The target is an N-terminal domain-containing protein from Actinomycetes.

Target sequence: MFAARFRSRSFNNTMPIWVQHEAAFEAGRVPEPIPTLVAGYRQSQGLGRQVMKGQSGYMILARVTGRFATETPSDAGSWRRLGPREKPKAGEVVRSRMVGARPAYVWDASQTDGELLPIKSHQRKSRGSP

Starting minibinder: QSSSGSGGPGTLVSYPKFVPDPKTGWFKLARVTHKVKDIPKEELKDYREFYKEWIKFFEKQVKKSKSPANIKIFKRFVKLMKEFLRLSKR

A model of the two together, with the target as the first chain:
Amino acid sequence: MFAARFRSRSFNNTMPIWVQHEAAFEAGRVPEPIPTLVAGYRQSQGLGRQVMKGQSGYMILARVTGRFATETPSDAGSWRRLGPREKPKAGEVVRSRMVGARPAYVWDASQTDGELLPIKSHQRKSRGSP
Amino acid sequence: QSSSGSGGPGTLVSYPKFVPDPKTGWFKLARVTHKVKDIPKEELKDYREFYKEWIKFFEKQVKKSKSPANIKIFKRFVKLMKEFLRLSKR
């Protein structure tokens, strides 16, 4: 039976991120041992920051979700997976559910260079503002 | 006398978690605290199973890695996850 409950993969990825960031700190690649802000490679580019040369991403498990449809939501065995562009039939209820995980990579903001972060980004306490 | 031997439903679990930060568009590290009894049983079961899988993964990396620095860190991560499993028993 499918688990239809929400699950937070971000909770599960915090320990891998923390361990990998601590390793980067011990190697001198980042200035502090505790990560603060993380994003994917293209996500950080879209936010105005480029991953610096020599900064390896932290491997995580990312959710893989599928769309499922049924006419009888209470029947756990009735759910069928929709194809990527498949439309549900009339009368079907559609839900997104996690179907697996795959490797993905994230970077800490200290591994990136570029535009200052927008919200009082000049006022972060960890920046050493006396 | 303390009831701290193996944890339990009333035990507090506090841990860092990355959550979406709408102000920056990044994921921000935050602290989350729960009583173990306040975590839904299915969700707690899933967290515990996931941590058991990560422990196996990092124990394999300890055996495979040729980097003493990485081995030290992977062992530390295994230790932290095992402590979570000990404290989160129901």
């Amino acid at each position: 039976m499918f688990a239809a409950r929400f699950r937070s993969r971000s909770f599960n990825n915090t320990m891998p991120i923390w361990v990998q960031h601590e390793a980067a700190f011990e190697a001198g690649r980042v200035p502090e041992p505790i990560p603060t802000l993380v994003a994917g490679y293209r996500q950080s580019q879209g936010l105005g920051r480029q991953v610096m040369k020599g900064q390896s991403g932290y491997m995580i498990l990312a959710r893989v979700t599928g769309r499922f449809a049924t006419e009888t939501p209470s029947d756990a065995g009735s759910w069928r997976r929709l194809g990527p562009r498949e439309k549900p039939k009339a009368g079907e209820v559609v839900r997104s559910r996690m179907v697996g995980a795959r490797p993905a990579y994230v970077w800490d903001a200290s591994q990136t260079d570029g535009e200052l972060l927008p919200i009082k980004s000049h006022q972060r306490k960890s920046r050493g503002s006396p | 006398q303390s009831s701290s031997g193996s944890g339990g439903p009333g035990t507090l679990v506090s841990y860092p978690k990355f959550v979406p930060d709408p102000k920056t568009g990044w994921f921000k590290l935050a602290r989350v605290t729960h009583k173990v009894k306040d975590i839904p049983k299915e969700e707690l079961k899933d967290y515990r199973e996931f941590y058991k899988e990560w422990i196996k993964f990092f124990e394999k990396q300890v055996k495979k890695s040729k980097s003493p620095a990485n081995i030290k860190i992977f062992k530390r991560f295994v230790k932290l996850m095992k402590e979570f499993l000990r404290l989160s028993k129901r």

All structures and outcomes here are computed predictions, not measurements, and real binding may differ.

The first design makes Y47V in helix 1 of the binder, where the tyrosine has no consistent contact with the target. It scores level with the starting design, which remains the current lead. The valine finds no partner either, and binder G25 loses its backbone hydrogen bond to target Q43 at no evident cost.

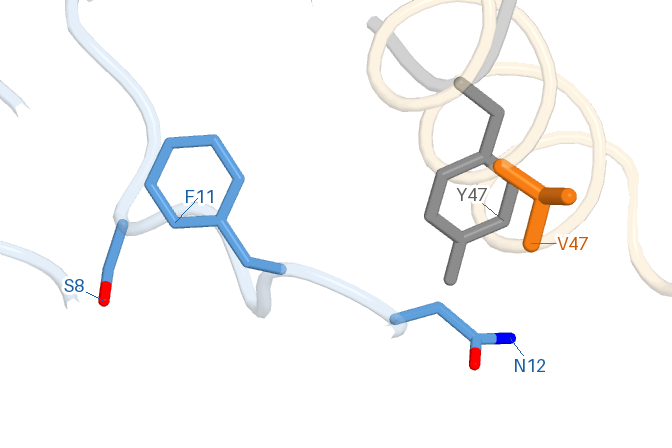
Y47V, with the old side chain in gray, the new one in orange, and target S8, F11 and N12 in blue. These views use one predicted model apiece and draw its polar contacts as dashes; some don't hold up in repeat predictions, and the text doesn't count them.

Y15I replaces a strand 1 tyrosine that also lacks a lasting contact. Predicted affinity is essentially unchanged. The binder shifts and its Y47 gains a hydrogen bond to target N12, but the isoleucine stays out of the interface, which probably explains the tolerance.

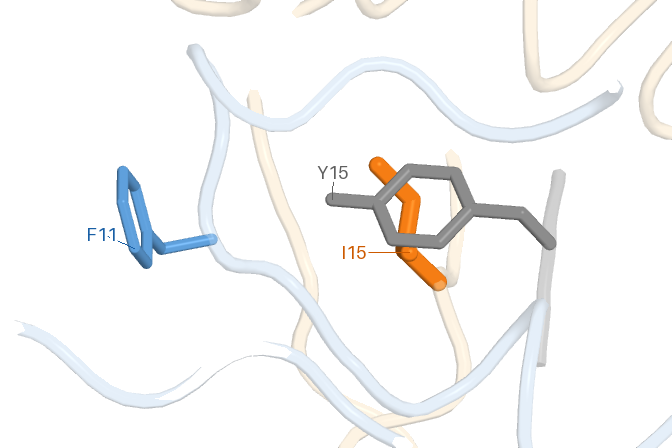
Y15I, shown with target F11.

Y51V+F74M replaces two binder aromatics: Y51 in helix 1 grazes target N12 and M15, and F74 in helix 2 grazes target V19. By the model, the pair is about as likely to bind as the current lead. The valine has no regular partner and the methionine only brushes target E22, suggesting that neither ring contributes much in this pose.

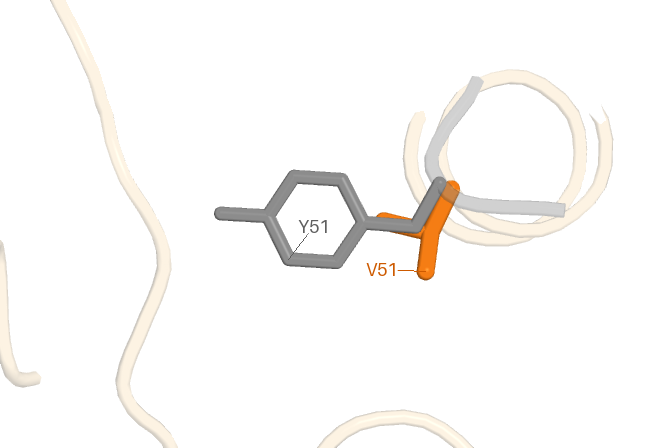
Y51V, with the old binder overlaid on the new pose and no target residue near enough to draw.

F18V changes a strand 1 residue that lies against target T14, I17, P35 and V38 and makes a backbone hydrogen bond to T14. This design is expected to be a weaker binder and is set aside. It cannot be placed reliably on the target, so its contacts are unknown. Valine is probably too short to cover the largely nonpolar patch under the ring.

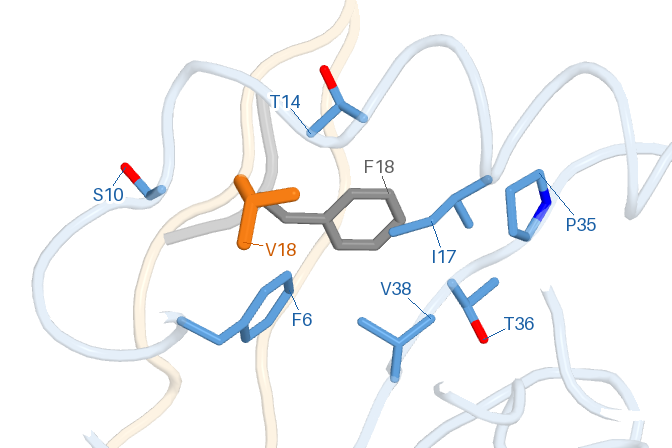
F18V among target residues including T14, I17, P35 and V38.

E43L removes a charge from helix 1, at a glutamate that does not engage the target. The design scores on a par with the current lead and is not kept. The leucine just reaches target S8, a small polar residue that likely offers it little surface to bury.

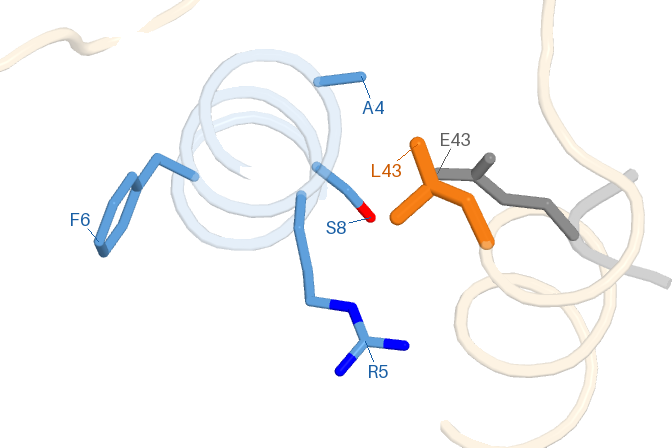
E43L near target A4, R5, F6 and S8.

In helix 2, F77A removes a ring that rests on target M15, P16 and V19. The design is predicted to bind more tightly and becomes the current lead. Alanine keeps the contact with target V19, while binder Y47, I73 and M81 now meet target N12, E22 and M15, respectively. The ring may have acted as a spacer, whereas a methyl group lets its neighbours settle against the target helix.

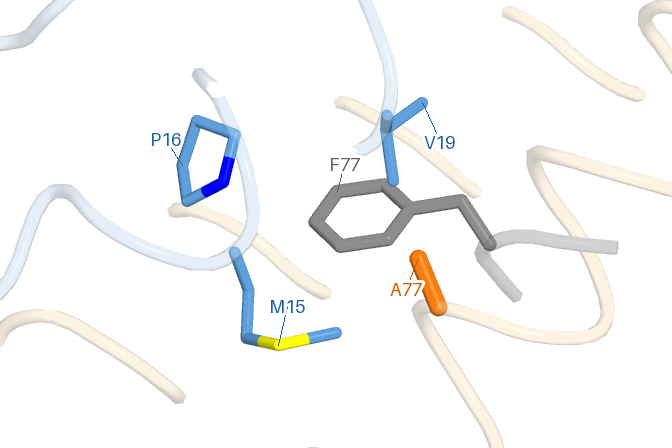
F77A facing target M15, P16 and V19.

R76L replaces the adjacent arginine, which forms a salt bridge with target E22. The replacement is expected to reduce affinity, so the arginine stays. Leucine holds no contact with the target, and binder L29 also comes away from target W18. The likely cost is the charge pair, which a shorter, neutral side chain cannot supply.

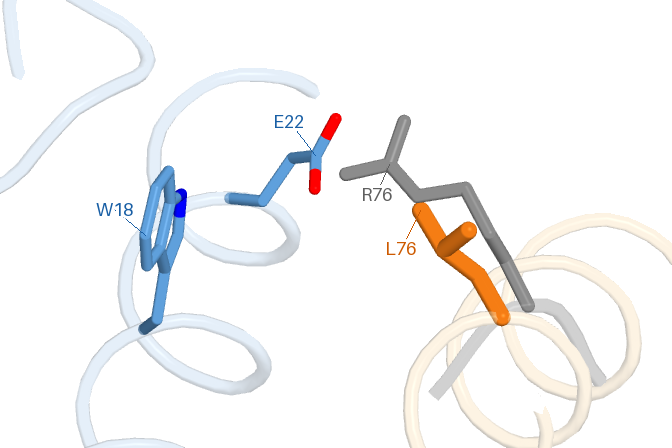
R76L beside target W18 and E22.

W54N+N70I alters both binder helices. W54 sits against target P16, I60 and L61, while N70 skims target A23. The design scores above the current lead, and both replacements are carried forward alongside F77A. The new asparagine still touches target L61, and the isoleucine has no steady partner. As the binder shifts, its P16 takes over the backbone hydrogen bond to target T14 from F18 and meets target M15. Binder L29 reaches target T14, and binder F18 leaves target I17 and P35. Removing the bulky tryptophan may permit this reseating, but neither replacement is tested alone, so the credit belongs to the pair.

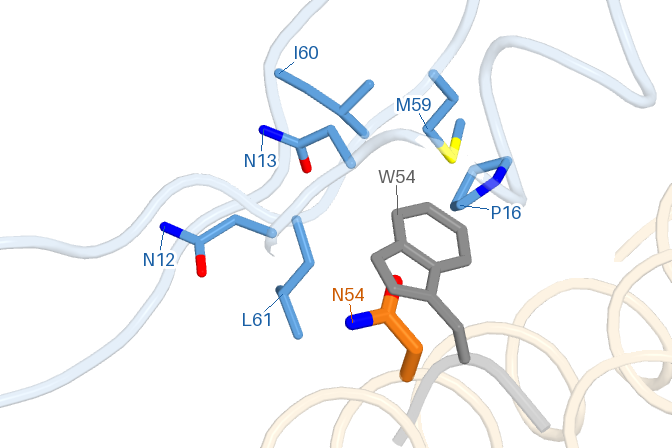
W54N with target N12, N13, P16, M59, I60 and L61.

A77Y puts an aromatic where the binder's alanine touches target V19. By the model, this design is far less likely to bind, and alanine is retained. Tyrosine contacts target M15, P16 and V19, as phenylalanine did, but binder R31 loses target W18 and binder F58 loses target P16. Both aromatics rank below alanine, which suggests that a ring here makes its own contacts at the expense of the surrounding fit.

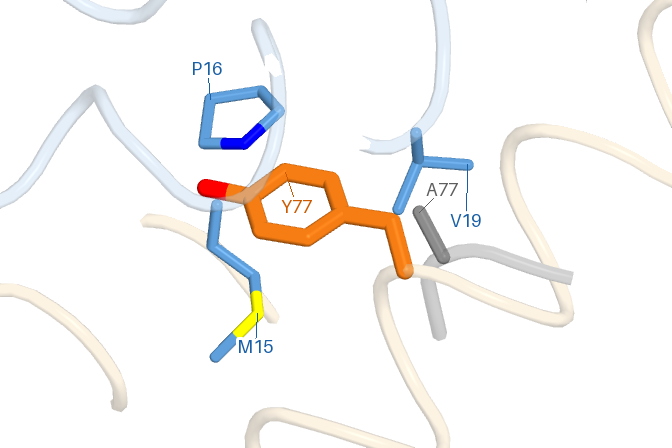
A77Y facing target M15, P16 and V19.

W26L+Y47N changes a strand 2 tryptophan lying against target M1, F2, A3 and L37, and a helix 1 tyrosine that lightly touches target F11 and T14. Expected affinity is about the same, and the current lead stands. Leucine meets target L37, A39, Q43 and L47, and asparagine hydrogen-bonds to target N12. In the shifted pose, binder F18 returns to target I17, P35 and V38, while binder P16 leaves target T14 and M15. These gains and losses may cancel.

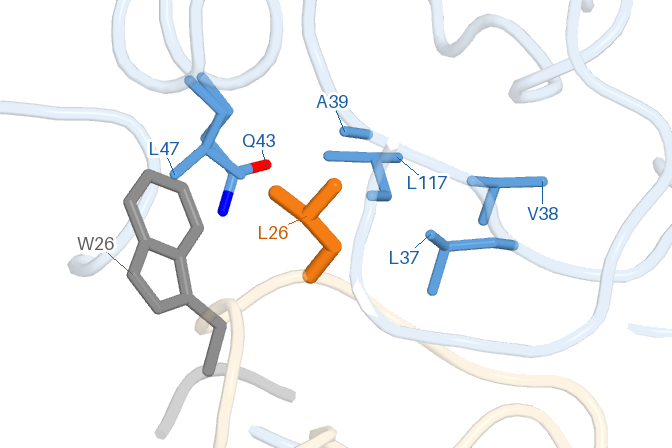
W26L, with the old binder overlaid on the new pose, near target L37, A39, Q43 and L47.

D46Y replaces a helix 1 aspartate that forms a salt bridge with target R63. The design scores alongside the current lead and is not adopted. Tyrosine only grazes target N12, but binder E53 now pairs with target R63, and binder F18 and W26 gain target I17 and L47, respectively. A second acidic residue apparently covers for the first.

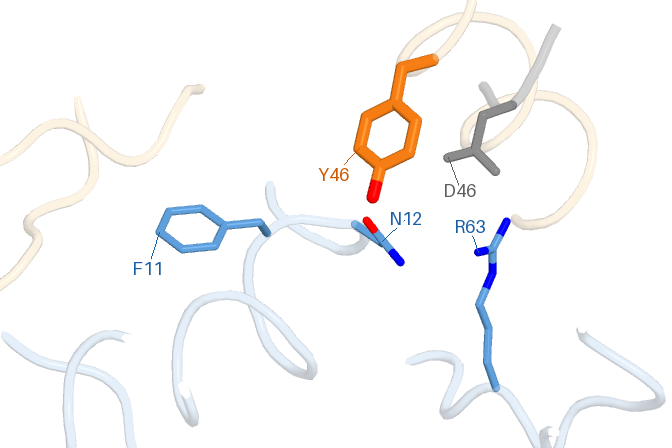
D46Y near target F11, N12 and R63.

F50Y adds a hydroxyl to a helix 1 ring that leans on target N12 and R63. It is predicted to bind about as tightly, leaving the current lead in place. Tyrosine keeps those contacts and adds hydrogen bonds to target N13 and the backbone of target L61. The binder shifts, handing the bond with target T14 from its P16 back to its F18. The new hydrogen bonds may do little more than repay the cost of taking polar groups out of water.

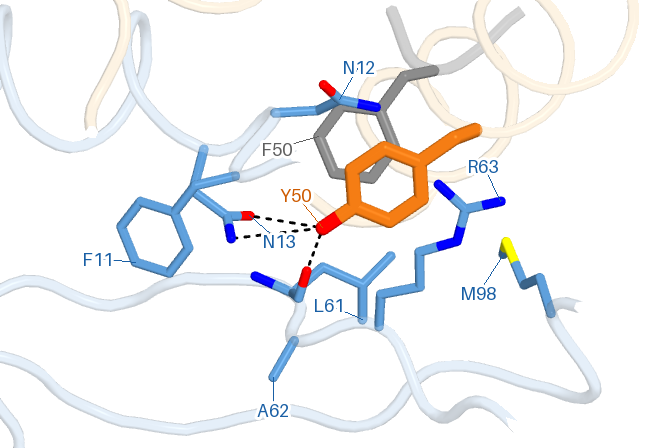
F50Y among target residues including N12, N13, L61 and R63.

R31H changes a strand 2 arginine that lies against target W18. Modelled affinity hardly moves, and the replacement is not kept. Histidine loses the contact, and the pose again shifts so that binder F18 gains contacts as binder P16 gives some up, perhaps offsetting the loss.

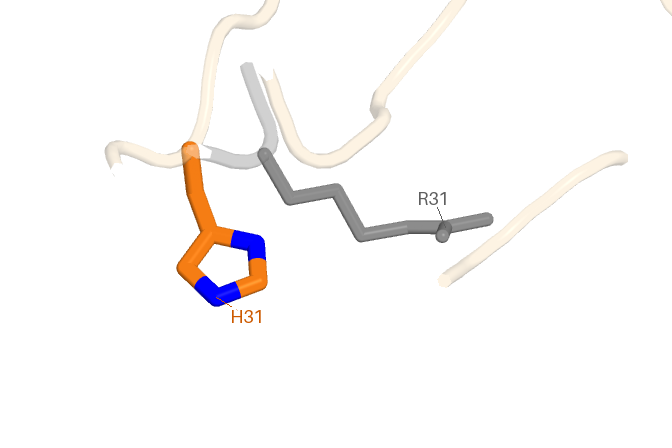
R31H, with the old binder overlaid on the new pose and no target residue within drawing range.

R31Y places a larger ring at the same position next to target W18. This design also ties with the current lead, which is retained. Tyrosine only brushes the tryptophan, and the binder moves to bring its F18 onto target I17, P35 and V38. Together, the two variants suggest that the arginine's contact is dispensable.

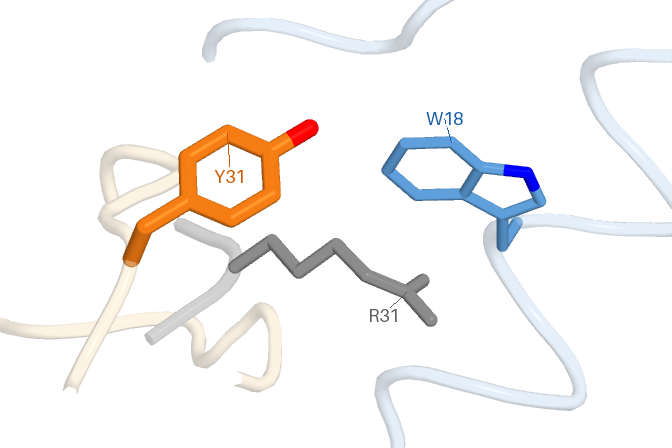
R31Y, with the old binder overlaid on the new pose, beside target W18.

F50G removes the whole side chain that rests on target N12 and R63. The design is expected to be a stronger binder and becomes the current lead. Glycine makes only glancing contact with target S10, F11 and N12, but binder E53 now lies against target F11. Binder W26 gains contact with target K120 and a hydrogen bond to the backbone of target P118. Glycine usually destabilizes a helix, yet here it may leave room for the target loop that neither phenylalanine nor tyrosine allows.

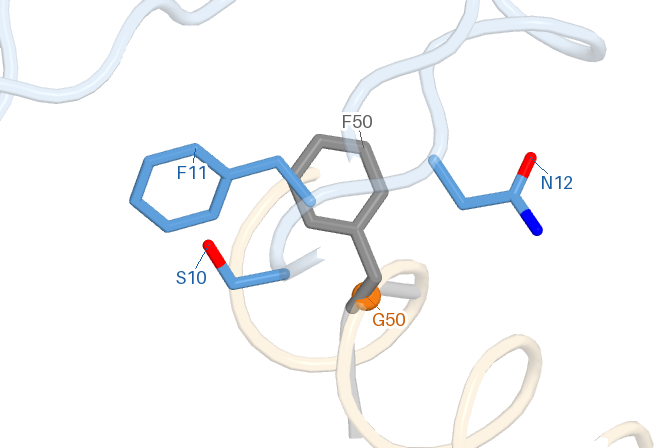
F50G, with the old binder overlaid on the new pose, next to target S10, F11 and N12.

F74Y adds a hydroxyl to a helix 2 ring that now sits against target Q20 and M59. Predicted binding is much the same, and phenylalanine stays. Tyrosine touches both residues more lightly. Elsewhere, binder Y51 hydrogen-bonds to target T14, binder N54 meets target P16, and binder F18 loses target F6, in what looks like an even exchange.

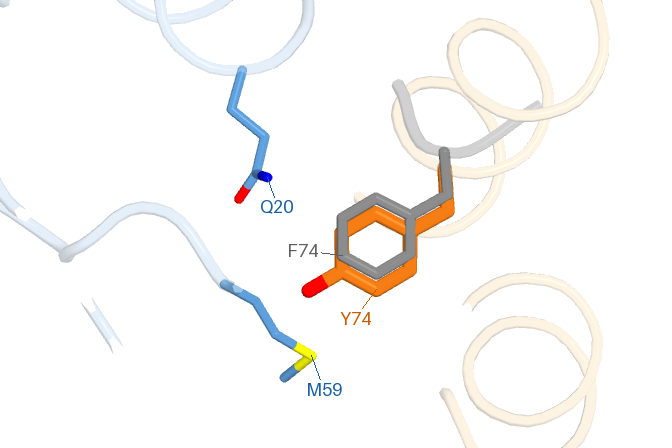
F74Y with target Q20 and M59.

The best design overall is F50G+W54N+N70I+F77A. It scores far above the starting design, and its interface is predicted with confidence.

Final sequence: QSSSGSGGPGTLVSYPKFVPDPKTGWFKLARVTHKVKDIPKEELKDYREGYKENIKFFEKQVKKSKSPAIIKIFKRAVKLMKEFLRLSKR

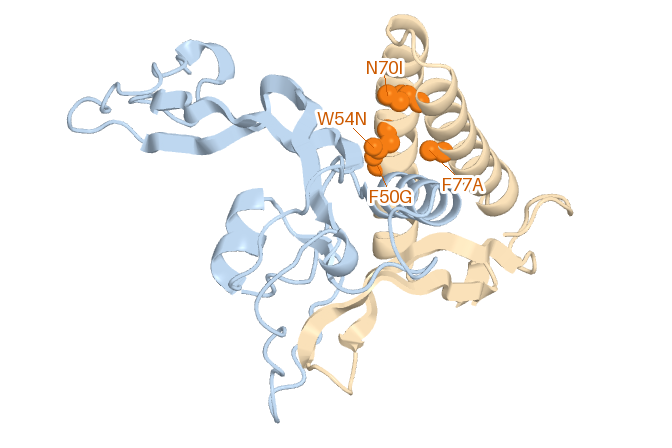
The final complex, with the target in pale blue, the binder in pale orange, and side chains that differ from the start as orange spheres.

The predictions favor a binder that covers the target's N13 to A23 helix and its surroundings with mostly nonpolar side chains. On the binder's strands, P16 meets target T14, M15 and W18, and L29 meets target T14, I17, W18 and P35. Binder F18, preferred over valine in the starting pose, ends up on target R5, F6 and T14, while binder W26 reaches target L37, P118 and K120. On the binder's helices, F57, F58 and F74 gather around target M59, and Y51, L80 and M81 around target M15, though most of these roles rest on modelled contacts alone. The polar contact with the clearest support is the salt bridge from binder R76 to target E22.

The predictions also favor small residues where the binder's helices face the target: alanine at 77, glycine at 50, and asparagine at 54 when paired with isoleucine at 70. The replacements tried at binder positions 15, 31, 43, 46 and 47 make little difference. The changes to avoid, by the model, are an aromatic ring at 77, trading the positive charge at 76 for leucine, and shrinking the ring at 18 to valine.